# Side-chain recognition of a gammaproteobacterial cytochrome c domain

The target is a cytochrome c domain-containing protein from Gammaproteobacteria.

Target sequence: MPVMALLAGCSDVEVERGANAEPISDGWLGRFEDDAERFRALEGYLGGFSSAMWEVGERYRHLHQALEDDNLPLASYHFEKIGDAIRNGYRKRPARQANSDALFMDAVFEPAGAAFAEGDQAAAWQAFEQVRAACIACHVAEDVTFMNDQPMLRDLRAP

Starting minibinder: SLSESDARFVWLLLSEILEEAKEKGDKALAQLAKKILRKFAKAYPQYAKAVQMNIDQYDRENN

In silico complex, binder last:
Amino acid sequence: MPVMALLAGCSDVEVERGANAEPISDGWLGRFEDDAERFRALEGYLGGFSSAMWEVGERYRHLHQALEDDNLPLASYHFEKIGDAIRNGYRKRPARQANSDALFMDAVFEPAGAAFAEGDQAAAWQAFEQVRAACIACHVAEDVTFMNDQPMLRDLRAP
Amino acid sequence: SLSESDARFVWLLLSEILEEAKEKGDKALAQLAKKILRKFAKAYPQYAKAVQMNIDQYDRENN
């Protein structure tokens, strides 16, 4: 297995290598000499669930603004990206998946997405409040209830 | 802190998840929903009685 060969390393190398002869790419990721180190650096850069929640927060602001503008296609676009960000987040931190699935992905995501894509403005605002409730519930479930007491969740709500 | 209207929507979401778990016979989801409801009641004590009623109803119907 190629990965096992890389993980095992070459412990019998007696001559120090002066430089890499052939990098994987010309960018900063190509400067790592082995794949395990390269992937660890990339995973550190990409962050975990909390970094995914940064994107979710910005998408939530833009979703709210799109609904205020009665721009339902834009609202739908941002909401789909919220789903993507949450899924990517628990892919990186699997311990977050059970609550994310129960409170958001399996409970709210599909019906709210349908409301933004195919509903009227009233249905879309009702769906927004269900999304907001799911955000709050997940922060309770994850023992980070203090996340609920911030302007984003206090102020960005249906009129 | 949450407004009363916000806390009500959160409680409704959690109650509906527990009801769905009951209707589908999904005991793992039911146990998760009960766990989250208990945390919610701790965070928002005005819902402690309502949460206990949700849990008691589920337990009577599934024991």

All structures and binding outcomes described here are computed predictions, not measurements.

## 1. F9L, V10A, L29M and K39A

This mutant greatly underperforms the starting design, our first reference, in silico. The binder's V10 had rested against target A133, I136 and A137, while its K39 formed a salt bridge with target D143 and a hydrogen bond to the A141 backbone. Alanine would give up much of this, but the mutant cannot be placed reliably and no single mutation can be blamed.

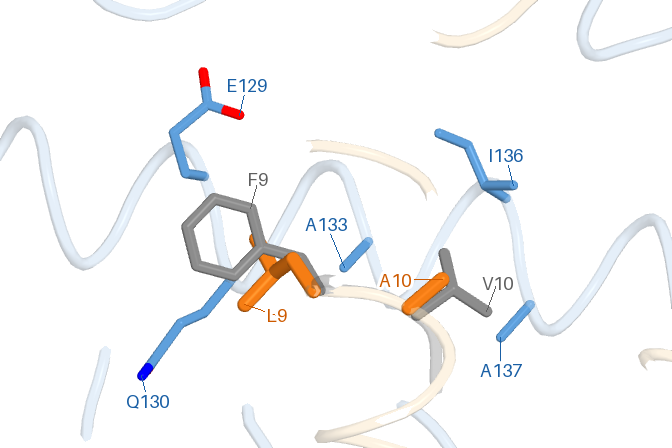
V10A and F9L overlaid on the earlier pose near target E129, Q130, A133, I136 and A137, with old side chains gray, new ones orange and target residues blue. In every panel, a dashed line is a polar contact in that particular model; the text goes by what most predictions agree on, which may be fewer bonds.

## 2. L32F

L32F alone is predicted to be severely damaging. In the reference, L32 on the binder's second helix lies against target A98; with phenylalanine, the model finds no dependable binding arrangement. The rigid ring may be too bulky for this spot.

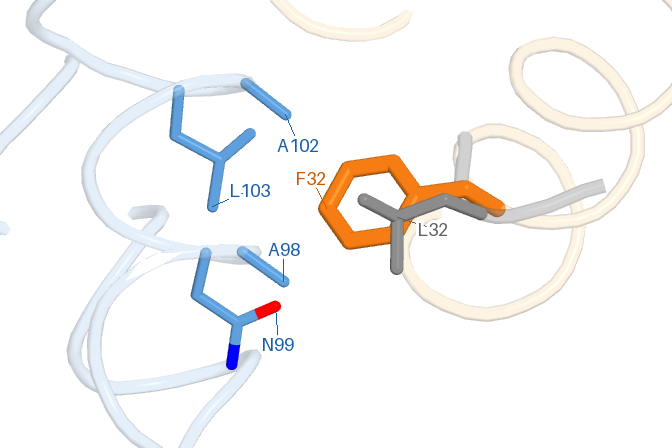
L32F beside target A98, N99, A102 and L103.

## 3. D6N and A43L

With D6N and A43L, the design is far less likely to bind, by the model, and its position becomes uncertain. Asparagine lacks the charge that paired the binder's D6 with target R132 and R157, while leucine adds bulk where A43 only grazed target T145. Either could be responsible.

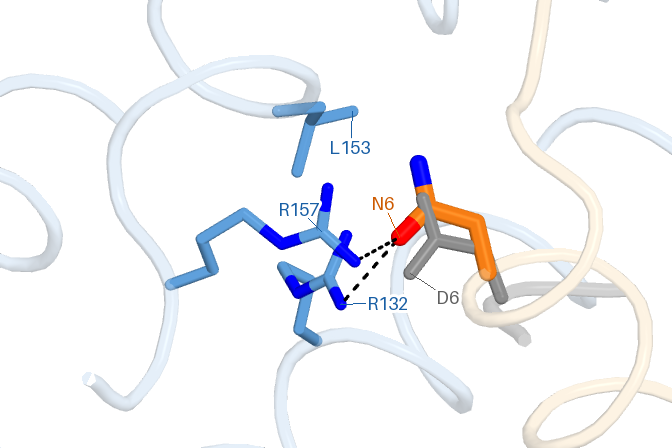
D6N with target R132, L153 and R157.

## 4. L2A, V10Q, L29F and L32F

This combination is a much poorer predicted binder, with no trustworthy docking geometry. It shortens L2, which leaned on target I136, and puts a polar amide at V10's nonpolar site. Since L32F was already very costly alone, little can be learned about the other mutations.

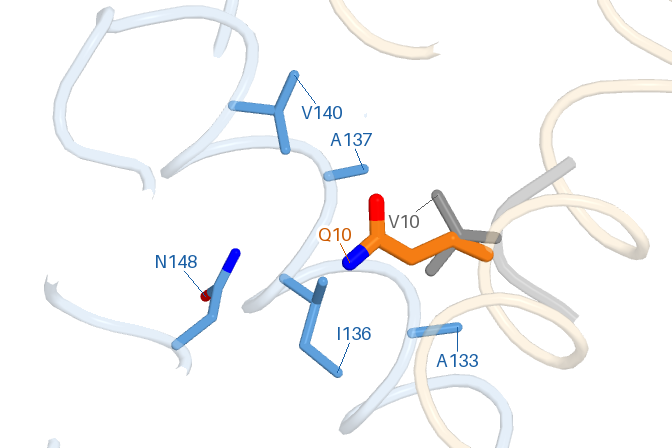
V10Q, superimposed on the earlier pose, with target A133, I136, A137, V140 and N148.

## 5. I17L, K39N, F40I and A43T

These mutations together are expected to hurt badly, and no reliable complex emerges. Asparagine cannot keep K39's salt bridge to target D143, and leucine reshapes the side chain that met target L103. The binder's F40 and A43 had only marginal contacts. The individual effects remain unresolved.

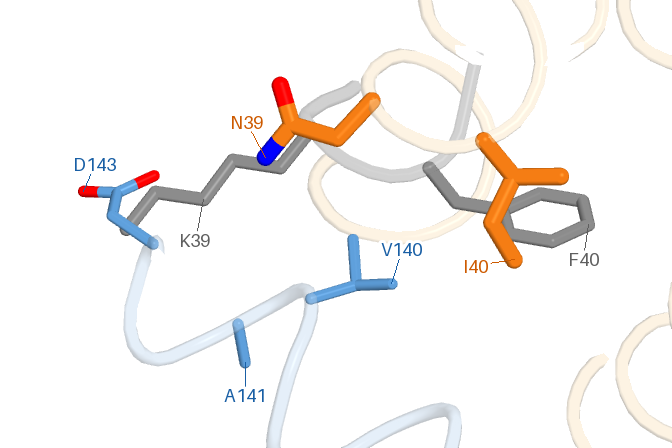
K39N and F40I near target V140, A141 and D143.

## 6. A33M

A33M outperforms the reference by a wide margin in silico. Alanine on the binder's second helix had no consistent partner, whereas methionine reaches target L103, already contacted by the binder's I17 and I36. The long, flexible side chain probably completes a hydrophobic cluster. The binder's L13 and L29 also settle against target A133 and A102, respectively. This mutant becomes the reference.

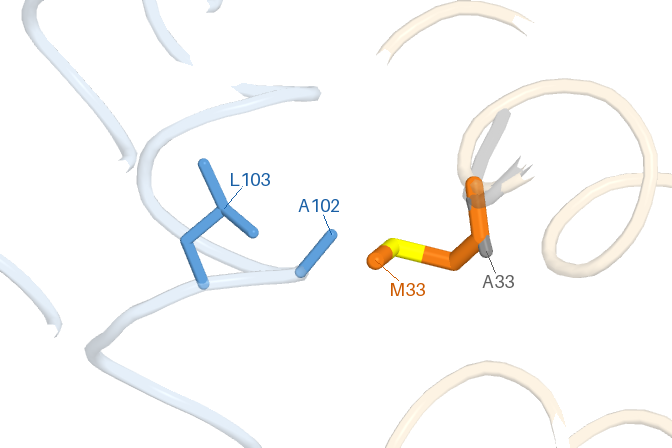
A33M with target A102 and L103.

## 7. S3T

S3T is predicted to be tolerated, with no clear gain. Serine and threonine in the binder's N-terminal loop both just brush target R157, so the extra methyl group seems to add little. The binder's Y44 loses contact with target T145 at no evident cost. The reference is unchanged.

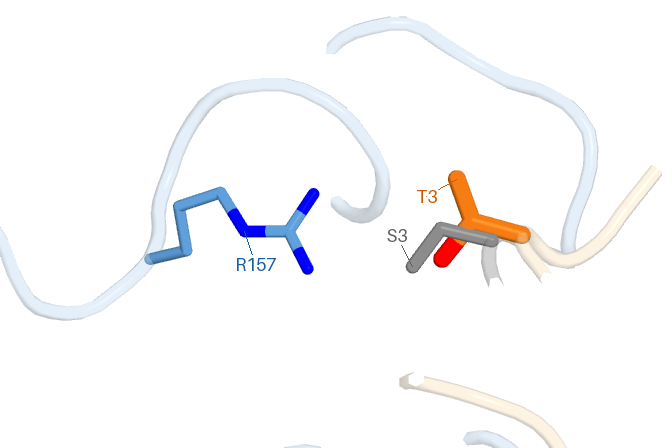
S3T next to target R157.

## 8. K35N

The K35N mutant is a poorer predicted binder and is set aside. Neither side chain engages the target consistently. The binder's Y44 leaves target T145, but that also happened harmlessly with S3T, so the contacts do not explain the result.

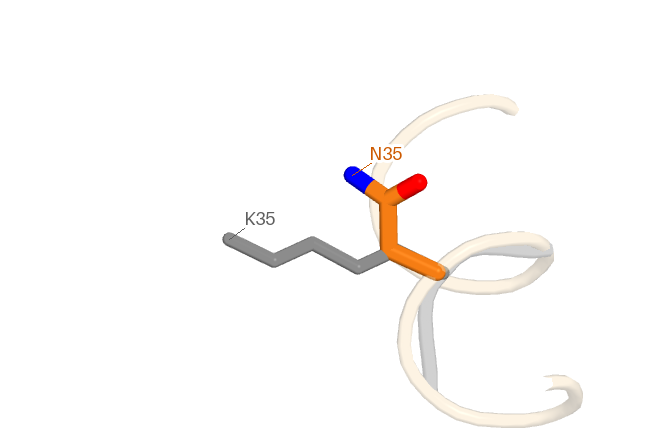
K35N, with no target residue close enough to draw.

## 9. F9I and L29R

This pair performs about as well as the reference in silico and is not adopted. The binder's I9 sits against target A133, which phenylalanine only skimmed. R29 trades leucine's nonpolar contact with target A102 for hydrogen bonds to the backbone of A102 and D106. These exchanges bring no net predicted benefit.

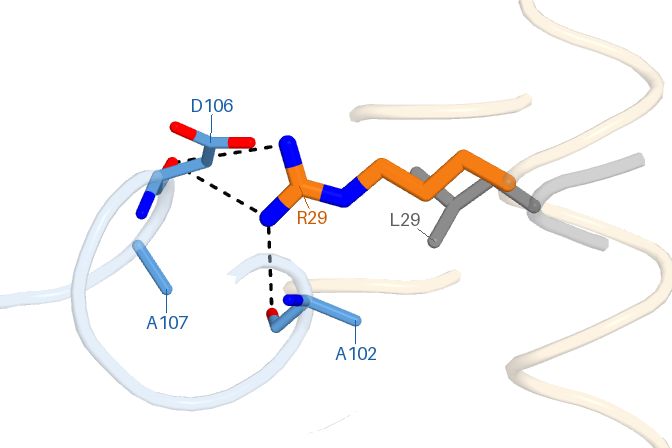
L29R with target A102, D106 and A107.

## 10. F9I, E16R, E23K and L29R

This set is predicted to be advantageous. The binder's I9 again meets target A133, and R29 now lies along target A102 and forms a salt bridge with D106. R16 makes a hydrogen bond to target Q130, where glutamate had no steady partner; position 23 has none before or after.

Comparison with mutant 9 points to E16R, E23K or both, at least in this combination. The new hydrogen bond may contribute, as may a more positive binder facing an acidic target. All four mutations enter the new reference.

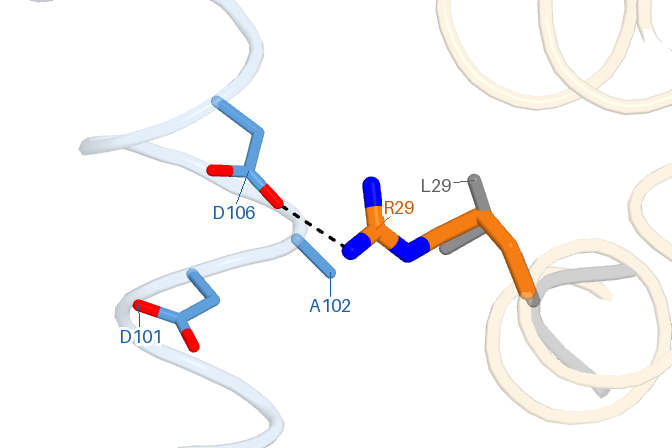
L29R with target D101, A102 and D106.

## 11. I17H and R29K

Together, I17H and R29K make binding much less likely, by the model. The binder's I17 had fitted against target L103 and A107, which the more polar histidine hardly reaches. K29 fails to keep the salt bridge with target D106. The binder's L13 and R16 also lose contacts with target A134 and Q130, suggesting a wider loosening of the first helix. The reference stands.

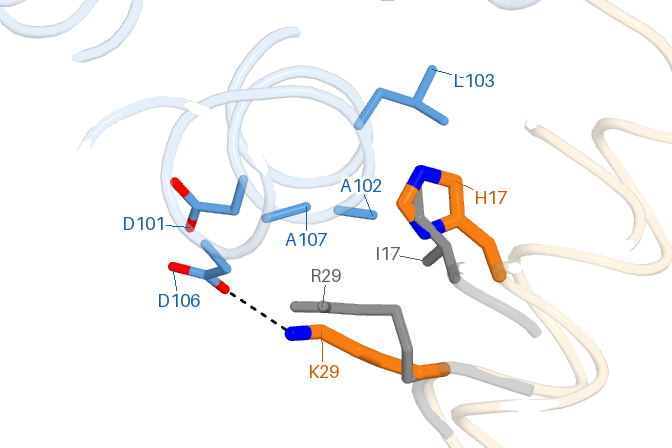
I17H and R29K near target D101, A102, L103, D106 and A107.

## 12. E20T

E20T is expected neither to help nor to hurt, and is not kept. Neither glutamate nor threonine has a lasting target contact here. Removing a negative charge from the binder is evidently not always enough to improve the prediction.

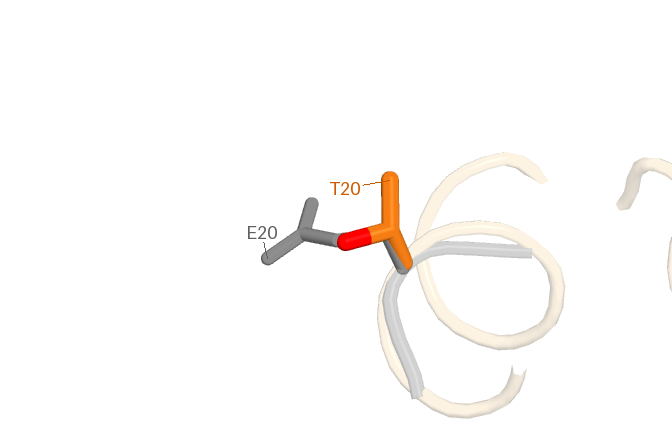
E20T, with no target residue near enough to show.

## 13. A7L and Y47F

The double mutant is a better predicted binder. Neither position contacts the target steadily, before or after, so the effect is presumably indirect, perhaps through the binder's own packing. The binder's Y44 regains target T145 and adds a hydrogen bond to N148. That may outweigh I9 easing away from target A133 and the binder's D6 approaching the like-charged target E129. Both mutations are carried forward, their separate contributions unknown.

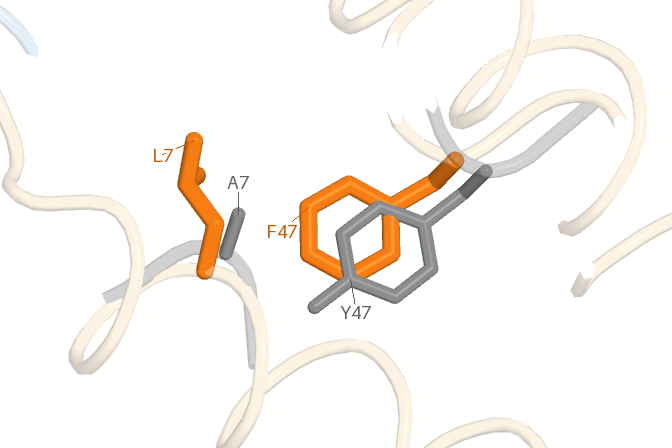
A7L and Y47F, with no target residue within drawing range.

## 14. S1A

S1A is predicted to be neutral. The binder's first residue forms its hydrogen bond to target D149 through the backbone, and alanine does so too. The serine hydroxyl appears dispensable, and the reference stays as it is.

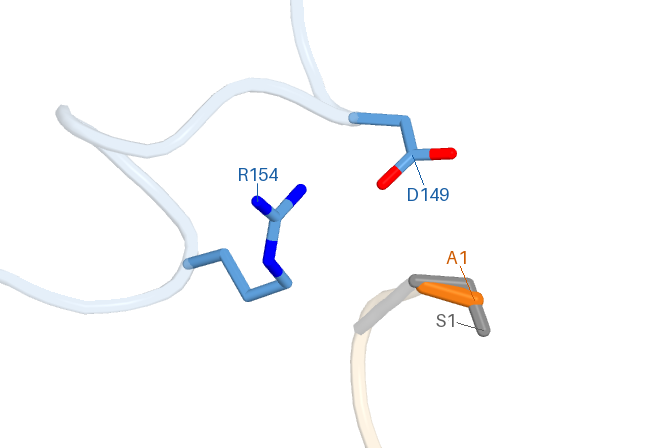
S1A beside target D149 and R154.

## 15. S1H, I9N, V10E and I17K

This mutant underperforms heavily in silico. The binder's H1 loses the hydrogen bond to target D149, and N9 has no stable contact. E10 and K17 form hydrogen bonds to the backbone of target A137 and A102, respectively, but bring charges into sites that held valine and isoleucine. The binder's L13 also loses target V108 and A134. Shedding water from those charges may cost more than the new bonds repay, though no mutation is isolated.

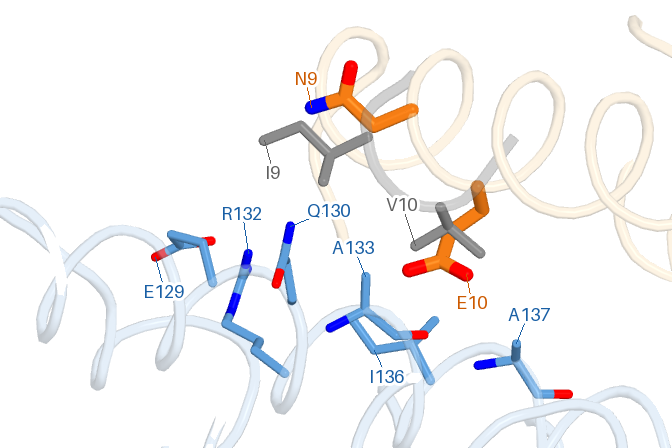
V10E and I9N with target E129, Q130, R132, A133, I136 and A137.

## 16. I17D

I17D is expected to hurt and is not retained. Short, charged aspartate keeps only a glancing contact with target L103 and A107, and the binder's L13 loses target V108. Together with the histidine and lysine mutants, this suggests that position 17 needs a nonpolar side chain.

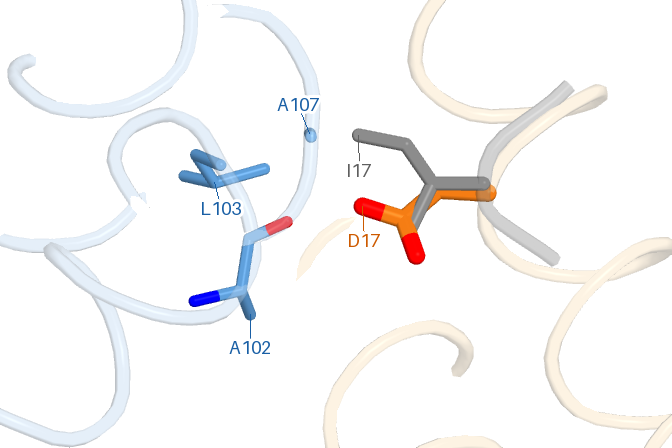
I17D facing target A102, L103 and A107.

## 17. R29K

R29K alone leaves predicted binding essentially unchanged. Lysine gives up arginine's contact with target A102 but keeps the salt bridge to D106, so either cation seems to serve. This makes I17H the likelier cause of the drop in mutant 11, although that was built on an earlier reference. Arginine stays.

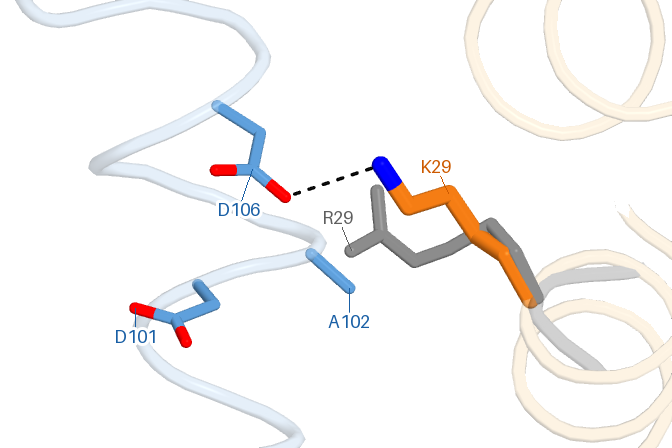
R29K with target D101, A102 and D106.

## What the target favors

The best design overall is mutant 13, which carries A7L, F9I, E16R, E23K, L29R, A33M and Y47F. It far outperforms the starting design in silico, and its interface is modelled with confidence.

Final sequence: SLSESDLRIVWLLLSRILEEAKKKGDKARAQLMKKILRKFAKAYPQFAKAVQMNIDQYDRENN

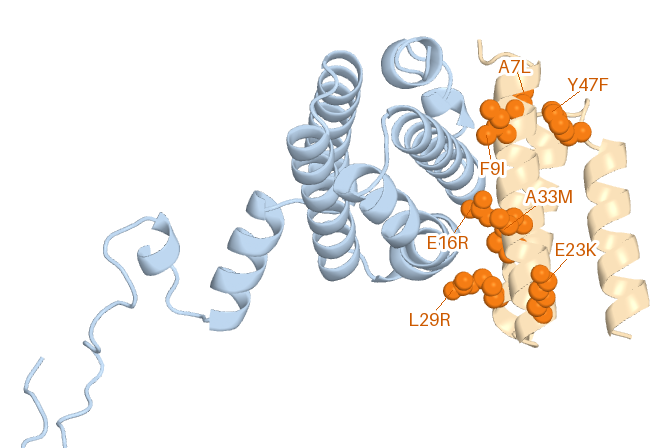
The final complex, with the target pale blue, the binder pale orange and side chains that differ from the start as orange spheres.

The predictions favor a hydrophobic center. Binder I17, M33 and I36 gather around target L103, with methionine at 33 giving the clearest single gain. Binder L2, V10 and L13 cover the surface formed by target V108, A133, A134, I136 and A137, while binder L32 and F40 meet target A98 and V140.

Around this center, the favored design has complementary polar groups: an acid at binder position 6 for target R132 and R157, arginine or lysine at 29 for target D106, and lysine at 39 for target D143. Binder R16 and Y44 form hydrogen bonds to target Q130 and N148. The roles of D6 and K39 are inferred from contacts and combined mutants only.

The predictions argue against phenylalanine at binder position 32, asparagine at 35, and polar or charged residues at 17 and, less certainly, at 10. Positions 1, 3 and 20 accept the small side chains tried there.